The target is the transcription regulator AsnC/Lrp ligand binding domain-containing protein from Halobacteria.

Target sequence (its residues carry no prefix): MVHAFVMVKTDAGKAEATVDAAREVAAIVEAHIVAGDYDVIAEVDTEEVYDVLHTASTELQGLDGVAETKTYISLD

Starting antibody Fv (heavy chain H:, light chain L:, each numbered sequentially): VH: QVQLVQSGAEVKKPGASVKVSCKASGYIFILAFMHWVRQAPGQGLEWMGRINPYRGETKYAPRLQDRVTMTRDTSTSTVYMELSSLRSEDTAVYYCARQEQSKGFDYWGQGTTVTVSS VL: DVVMTQSPLSLPVTLGQPASISCKSSQSLPEDVSKYRFHWFQQRPGQSPRRLIYKVSNRASGVPDRFSGSGSGTDFTLKISRVEAEDVGVYYCMQRSDSLFTFGQGTRLEIK

Predicted starting complex, target first:
Amino acid sequence: MVHAFVMVKTDAGKAEATVDAAREVAAIVEAHIVAGDYDVIAEVDTEEVYDVLHTASTELQGLDGVAETKTYISLD
Amino acid sequence: QVQLVQSGAEVKKPGASVKVSCKASGYIFILAFMHWVRQAPGQGLEWMGRINPYRGETKYAPRLQDRVTMTRDTSTSTVYMELSSLRSEDTAVYYCARQEQSKGFDYWGQGTTVTVSS
Amino acid sequence: DVVMTQSPLSLPVTLGQPASISCKSSQSLPEDVSKYRFHWFQQRPGQSPRRLIYKVSNRASGVPDRFSGSGSGTDFTLKISRVEAEDVGVYYCMQRSDSLFTFGQGTRLEIK
């Protein structure tokens, strides 16, 4: 099992709506508003057989008010 | 082509249980929530619950949570809804429906008629 | 907990005339959040429901542009600019609150 974290930068005032929508993506385990350079963190569990991460990242990038995403893949 | 194909009609007596299946095809089964919605004769739609087929996590309507169980089999891309302690009020058409992100339900099964009578 | 109240429950309409269906939620939502939580469905006689409008105002694939949705807070509206015979059926609003989903009681549209 591979864990990935997608950091999301939203337009001003859009973090709550982004987290609300992210929690309706079946591949996303958790989503939270965070403080820092990014506004939302989303955790994705992946199976090596299929690129669940690509699907989840694409869905997050497609939400209104998402400016950018950055993906971190766990090496452990 | 996405398809949701449900099991056939059922006739049950009060107090029995029913288990309805919904076989999914045409998409990656584990990537979308699956819902169950029922409709009693001449009545509106009633949401029953959903299952995350990736982790098996469920959420049920509060009025039904003591009697409904939803499960899935990822090897056959099939979800199941079991309703126990059946009453005549449970007579309905039962639908499965696929959730598309935050956009509601984009595909629906053909419906399964469950009749509860003595 | 959330109650979705539709009006009217029965809507006879003359062909070619406009129609308007109201849905009121017992839970108020900010506009940015409501766009992810509120949808309309159509059920034609003898058929499974189909998605009509998602995220308040977006038409689903294959839905004609005579259908439009609007609203915010507690008040949402579905409009049909010119009713056609194929529009006969029952229309349902639905709102998600957290992980719970609630349908309105339905509005039956028929040609008079």
């Amino acid at each position: 099992m591979v864990h990935a974290f997608v950091m999301v930068k939203t337009d001003a005032g859009k973090a709550e709506a982004t987290v609300d929508a992210a929690r309706e993506v079946a591949a996303i385990v958790e989503a939270h508003i965070v403080a820092g350079d990014y506004d939302v963190i989303a955790e994705v569990d992946t199976e090596e057989v299929y690129d669940v991460l690509h699907t989840a990242s694409t869905e997050l990038q497609g939400l209104d008010g998402v400016a950018e995403t950055k993906t971190y893949i766990s090496l452990d | 082509q996405v398809q949701l194909v449900q099991s056939g009609a059922e006739v049950k007596k009060p107090g029995a249980s029913v288990k309805v299946s919904c076989k999914a095809s045409g998409y990656i089964f584990i990537l979308a929530f699956m819902h169950w919605v029922r409709q009693a004769p001449g009545q509106g739609l009633e949401w029953m619950g959903r299952i995350n087929p990736y982790r098996g996590e469920t959420k049920y309507a509060p009025r039904l949570q003591d009697r409904v169980t939803m499960t899935r089999d990822t090897s056959t891309s099939t979800v199941y809804m079991e309703l126990s302690s059946l009453r005549s009020e449970d007579t309905a058409v039962y639908y499965c429906a696929r959730q598309e992100q935050s956009k509601g339900f984009d595909y629906w099964g053909q419906g399964t008629t469950v009749t509860v009578s003595s | 907990d959330v109650v979705m109240t539709q009006s009217p429950l029965s809507l006879p309409v003359t062909l070619g005339q406009p129609a308007s269906i109201s849905c009121k939620s017992s839970q108020s939502l900010p506009e940015d959040v409501s766009k992810y939580r509120f949808h309309w469905f159509q059920q034609r006689p003898g058929q499974s429901p189909r998605r009509l409008i998602y995220k308040v105002s977006n038409r689903a694939s294959g839905v004609p542009d005579r259908f439009s949705g609007s609203g915010s807070g507690t008040d949402f509206t579905l409009k049909i600019s010119r009713v056609e015979a194929e529009d006969v059926g029952v229309y349902y609003c639905m709102q998600r609150s957290d992980s719970l989903f609630t349908f309105g009681q339905g509005t039956r549209l028929e040609i008079k």

All structures and outcomes here are computed predictions, untested by experiment.

## Trial 1

Suppose we change L:arginine 96 to histidine. Would that be an upgrade for binding?

No, a predicted downgrade. In CDR-L3, L:Arg96 forms salt bridges with Asp20 and Glu24 on a target helix. Histidine is shorter and mostly uncharged, so it probably suits this acidic pair poorly, though the variant's placement is too uncertain to show its contacts.

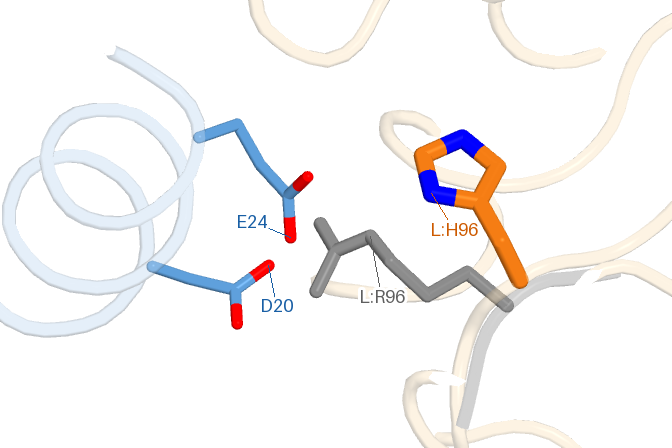
L:arginine 96 to histidine near Asp20 and Glu24, with the old side chain gray, the new one orange and target residues blue. These views use one predicted model apiece and draw its polar contacts as dashes; the text goes by what most predictions agree on, which may be fewer bonds.

## Trial 2

With H:tyrosine 54 to threonine, does the binder hold the target better or worse than the parent sequence does?

Better, by prediction, and the substitution is kept. This CDR-H2 position loses its hydrogen bond to the Asp45 backbone but still rests against that residue. H:Arg55 gains a salt bridge to Asp45 and H:Ile30 meets Glu47, while H:Leu31 leaves Val52 and Thr55. The smaller side chain may let the loops settle differently.

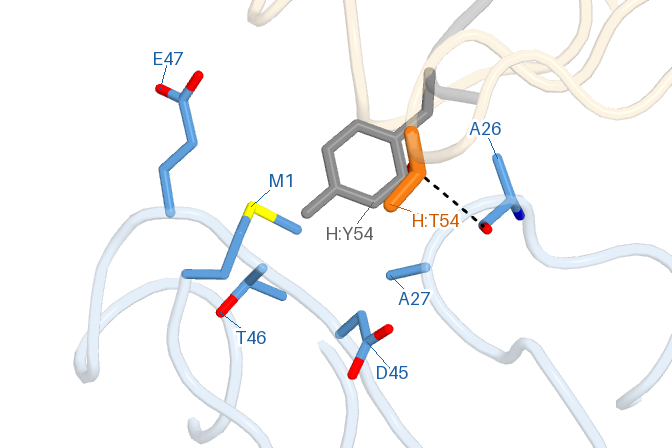
H:tyrosine 54 to threonine, with Ala26, Asp45 and Glu47.

## Trial 3

Weaker or stronger: the binder with L:tyrosine 36 to asparagine?

Neither, as modelled, so the parent sequence stands. In CDR-L1, packing against Ala17 and Ala21 gives way to a hydrogen bond with the Ala17 backbone, apparently an even trade.

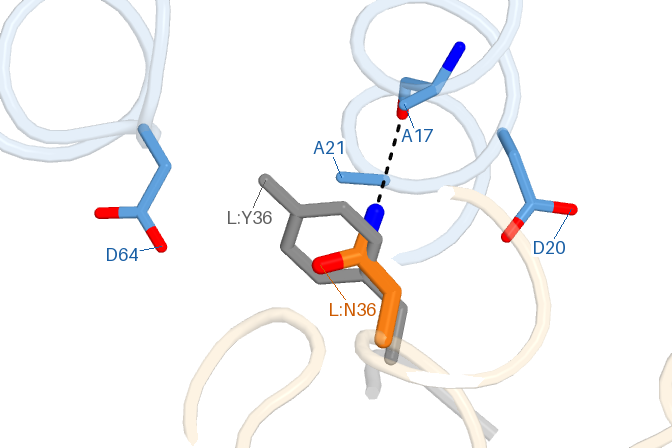
L:tyrosine 36 to asparagine, with Ala17, Asp20 and Ala21.

## Trial 4

Would changing H:arginine 50 to glutamate be an upgrade?

No, a large predicted downgrade. The CDR-H2 salt bridge to Glu24 disappears, and glutamate finds no lasting partner. H:Gln99 also loses its bond to the Glu24 backbone, and L:Arg96 its bridge to Asp20. A negative charge facing this acidic helix probably repels it.

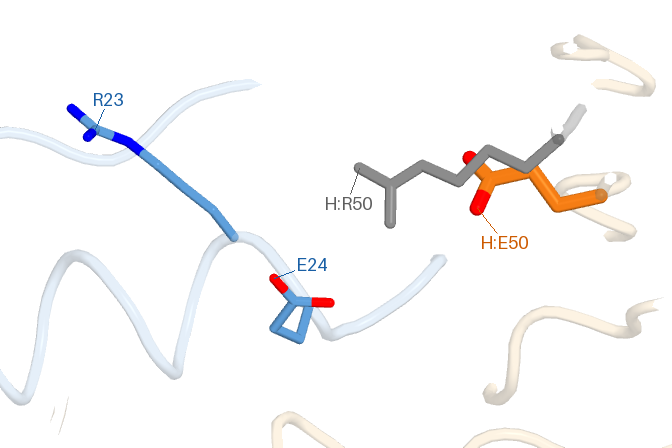
H:arginine 50 to glutamate, with Arg23 and Glu24.

## Trial 5

Is binding better or worse after H:arginine 55 to histidine?

Neither; predicted binding is about equal, and arginine stays. Histidine gives up the Asp45 salt bridge and only grazes Val29, suggesting that these CDR-H2 contacts contribute little.

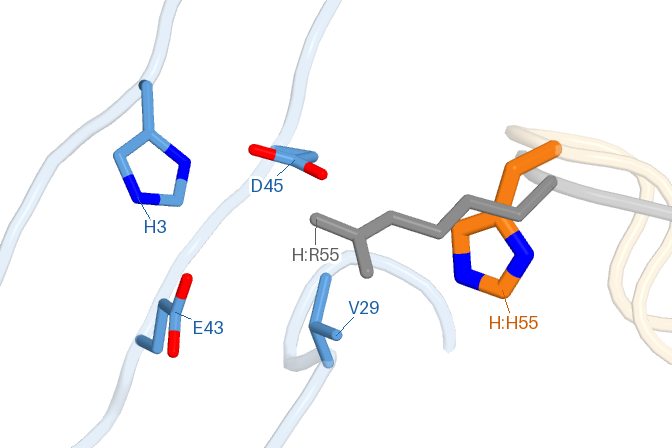
H:arginine 55 to histidine, with Val29, Glu43 and Asp45.

## Trial 6

Weaker or stronger: H:isoleucine 30 to tryptophan together with H:asparagine 52 to methionine?

Neither, by prediction, and the pair is dropped. In CDR-H1, tryptophan lies against Glu47 as isoleucine does. Methionine trades asparagine's hydrogen bond to the Ala26 backbone for packing against Val29, and H:Arg55 gains a bridge to Glu43. Gains and losses may cancel.

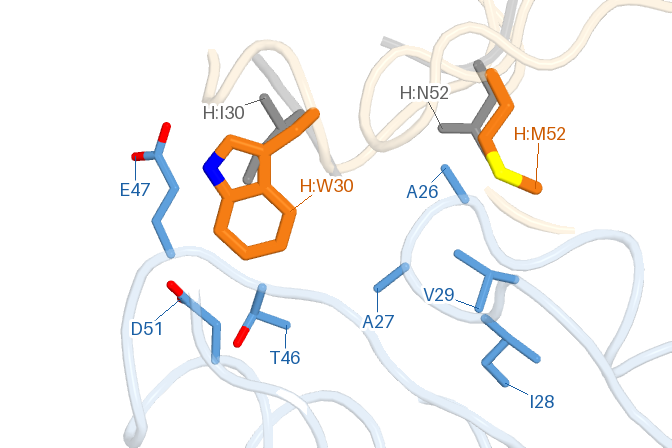
H:isoleucine 30 to tryptophan and H:asparagine 52 to methionine, with Ala26, Val29 and Glu47.

## Trial 7

Suppose we change H:leucine 31 to asparagine and H:arginine 50 to histidine. Is that an upgrade?

No, computed binding falls. Either residue at H:31 merely brushes Ala26 and Ala27, whereas H:His50 loses the Glu24 salt bridge. That loss seems the likelier cause, although the pairing prevents a firm assignment.

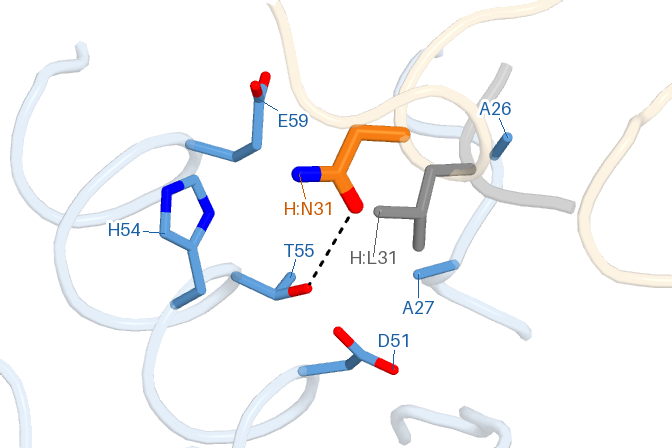
H:leucine 31 to asparagine, with Ala26, Ala27 and Asp51.

## Trial 8

Does L:arginine 37 to glutamine leave the binder with a better or worse grip on the target?

Neither; it is modelled as about equal, so arginine remains. This CDR-L1 position loses its salt bridge to Asp20, and H:Arg50 loses its bridge to Glu24. New CDR-H1 contacts may compensate: H:Ile28 meets Asp51, while H:Ile30 touches Thr46 and bonds backbone to backbone with Ala27.

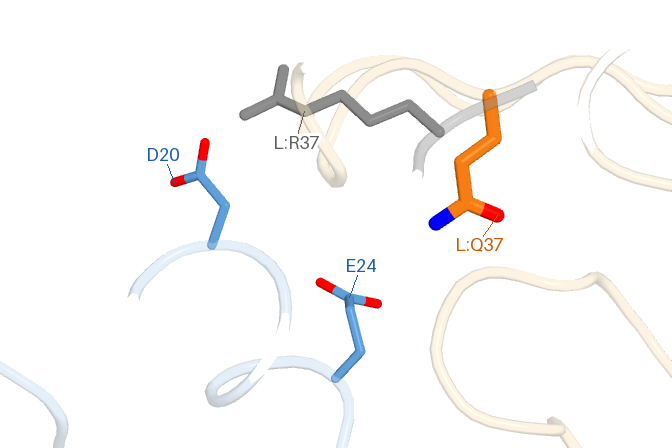
L:arginine 37 to glutamine, with Asp20 and Glu24.

## Trial 9

Weaker or stronger: H:serine 102 to valine plus L:arginine 96 to tryptophan?

Neither, as predicted, and both are set aside. Valine preserves the CDR-H3 packing against Ala21 and Glu24. Tryptophan forfeits the salt bridges but still leans on Glu24, while H:Leu31 gains a backbone hydrogen bond with Ala26. In this combination, other contacts may offset the missing charge.

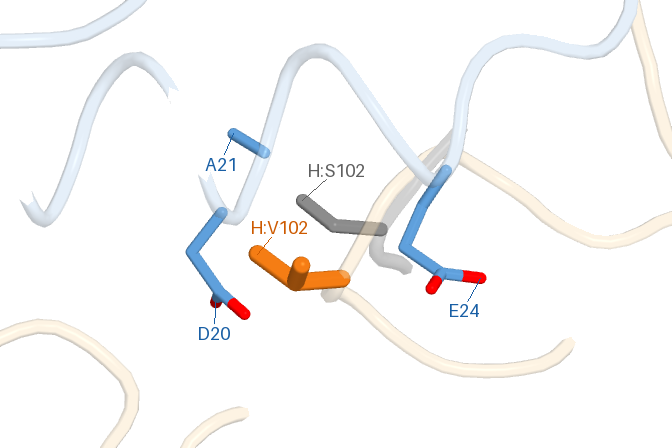
H:serine 102 to valine, with Asp20, Ala21 and Glu24.

## Trial 10

Would H:arginine 50 to asparagine be an upgrade?

No, a predicted downgrade. The short, neutral amide loses the Glu24 salt bridge and makes no stable contact in its place. The penalty is smaller than with glutamate, consistent with removing attraction without adding repulsion.

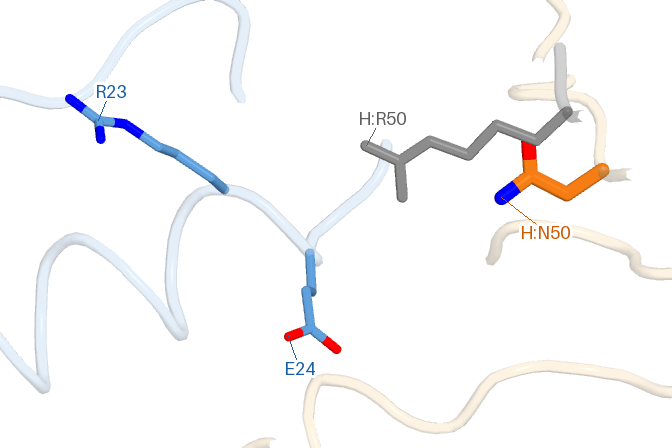
H:arginine 50 to asparagine, with Arg23 and Glu24.

## Trial 11

Is binding better or worse with H:leucine 31 to arginine and H:glutamine 99 to histidine?

About equal, as computed, so the parent sequence is unchanged. H:Arg31 gains a salt bridge to Asp51 and a hydrogen bond to His54. In CDR-H3, H:His99 bonds to the Glu24 side chain but no longer its backbone. H:Arg50 and H:Arg55 lose their salt bridges, perhaps cancelling the gains.

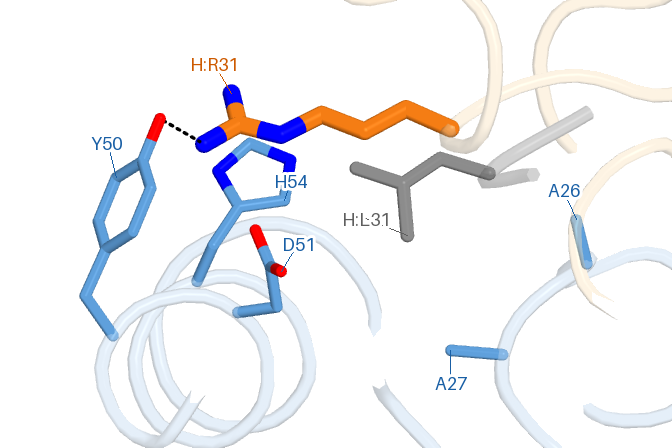
H:leucine 31 to arginine, with Asp51 and His54.

## Trial 12

Weaker or stronger: H:alanine 32 to tyrosine with H:glutamine 101 to glycine?

Stronger, by prediction, and both join the parent sequence. H:Tyr32 in CDR-H1 only skims Ala26 and His54, while glycine gives up CDR-H3's hydrogen bond and packing with Glu59. These contacts do not explain the gain, and neither substitution can be credited alone.

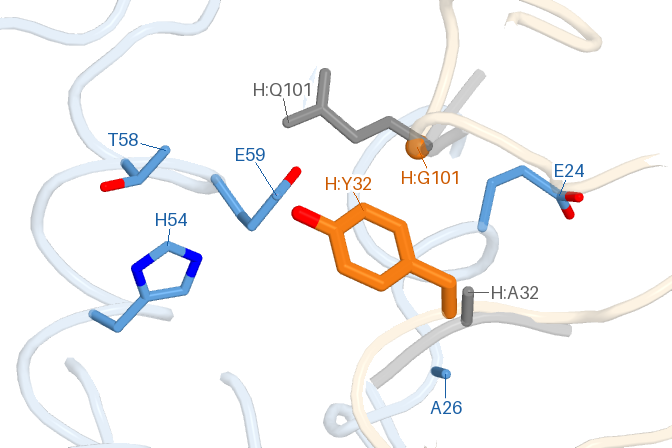
H:alanine 32 to tyrosine and H:glutamine 101 to glycine, with Ala26, His54 and Glu59.

## Trial 13

Suppose we change L:arginine 37 to isoleucine. Would binding benefit?

No, it is predicted to weaken. A nonpolar, branched side chain cannot keep the Asp20 salt bridge. H:Ser102 also slips off Ala21 and L:Tyr36 off Ala17, suggesting a looser hold on the helix.

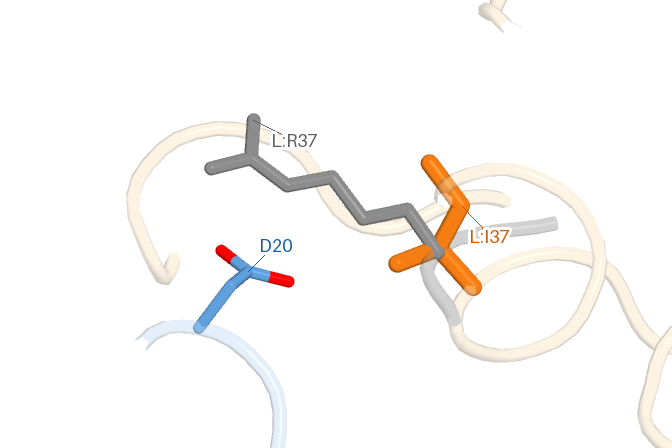
L:arginine 37 to isoleucine, with Asp20.

## Trial 14

Does the variant with L:arginine 37 to histidine bind the target better or worse than the parent sequence?

Worse, as modelled. Histidine rests against Glu24 instead of bridging to Asp20, and packing at Ala21 and Ala17 again diminishes. The ring's new contact apparently cannot cover those losses.

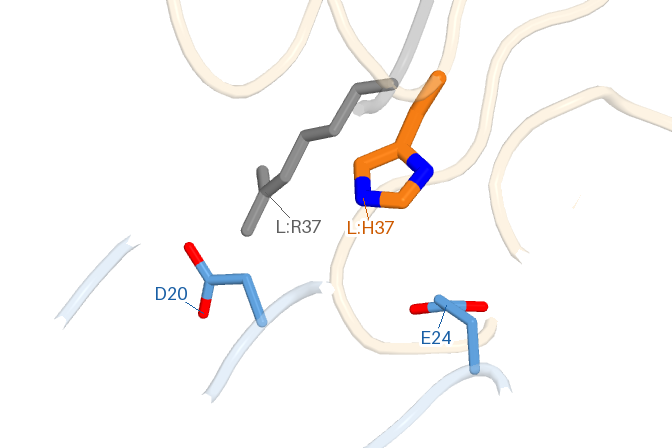
L:arginine 37 to histidine, with Asp20 and Glu24.

## Trial 15

Weaker or stronger: the binder with H:phenylalanine 33 to tyrosine?

Neither, by prediction, so phenylalanine stays. At this CDR-H1 position, both rings sit against Glu24, Val25 and Ala26. The added hydroxyl gains no bond to the target, so the ring probably does the work.

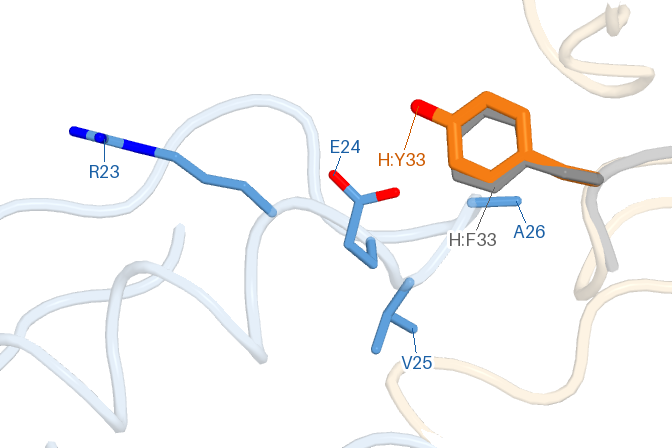
H:phenylalanine 33 to tyrosine, with Glu24, Val25 and Ala26.

## Trial 16

Would H:glutamine 99 to histidine plus L:arginine 37 to valine be an upgrade?

No, a computed downgrade. Histidine again holds the Glu24 side chain but not its backbone, and H:Arg50 loses its bridge. Valine drops the Asp20 bridge. The resemblance to isoleucine makes valine a suspect, but either substitution could contribute.

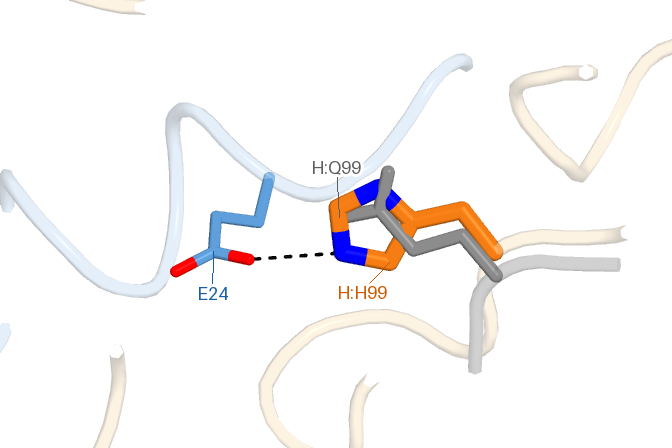
H:glutamine 99 to histidine, with Glu24.

## Trial 17

If the present parent sequence receives L:tyrosine 36 to asparagine, does it hold the target better or worse?

Better, as predicted, and the substitution is carried forward. Asparagine surrenders tyrosine's packing and its bond to the Asp64 backbone, but hydrogen bonds to both the Ala17 backbone and Asp20. The Asp20 bond is absent in trial 3, which may explain why the same substitution makes no difference there.

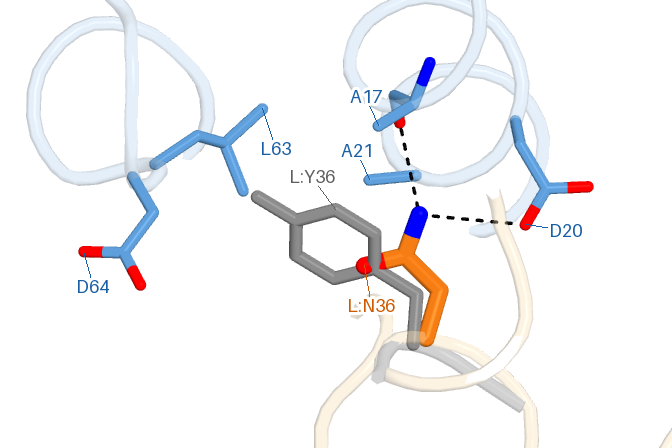
L:tyrosine 36 to asparagine, with Ala17, Asp20 and Asp64.

## Trial 18

Weaker or stronger: H:isoleucine 28 to threonine with H:isoleucine 30 to asparagine?

Stronger, as modelled, and both CDR-H1 substitutions are kept. H:Thr28, like isoleucine, hardly reaches Asp51, while H:Asn30 replaces packing against Glu47 with a hydrogen bond. Polar side chains plausibly suit this acidic patch, though their separate effects are unknown.

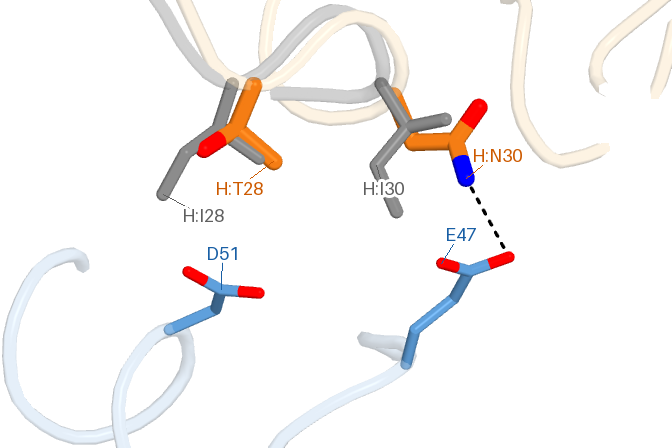
H:isoleucine 28 to threonine and H:isoleucine 30 to asparagine, with Glu47 and Asp51.

## What the target wants

The best design combines trials 2, 12, 17 and 18 and is predicted to bind far better than the start: VH: QVQLVQSGAEVKKPGASVKVSCKASGYTFNLYFMHWVRQAPGQGLEWMGRINPTRGETKYAPRLQDRVTMTRDTSTSTVYMELSSLRSEDTAVYYCARQEGSKGFDYWGQGTTVTVSS VL: DVVMTQSPLSLPVTLGQPASISCKSSQSLPEDVSKNRFHWFQQRPGQSPRRLIYKVSNRASGVPDRFSGSGSGTDFTLKISRVEAEDVGVYYCMQRSDSLFTFGQGTRLEIK

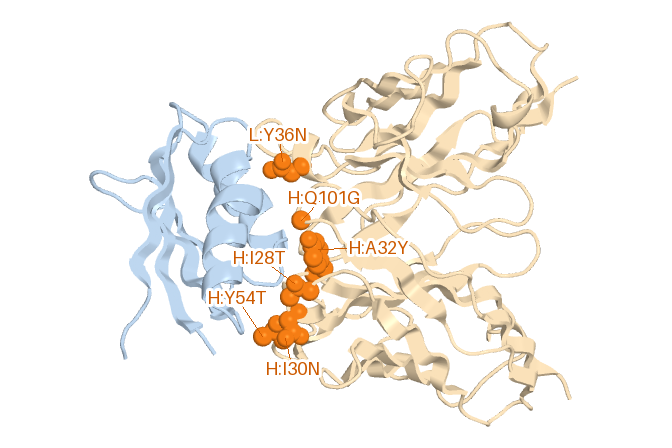
The final complex, with the target pale blue, the binder pale orange and side chains that differ from the start as orange spheres.

The predictions favor positive charge and hydrogen bond donors around Asp20 and Glu24: arginine at H:50, L:37 and L:96, supported by the amides of H:Gln99 and L:Asn36. An aromatic ring at H:33 covers Glu24 through Ala26, and H:Asn52 holds the Ala26 backbone. The predictions also favor threonine at H:54, H:Thr28 paired with H:Asn30, and H:Tyr32 paired with H:Gly101.

Above all, the predictions argue against an acidic residue at H:50. They also disfavor asparagine there, histidine at L:96 or L:37, and branched nonpolar residues at L:37. Some variants lose salt bridges to Asp20 or Glu24 at no predicted cost, but each gains contacts elsewhere.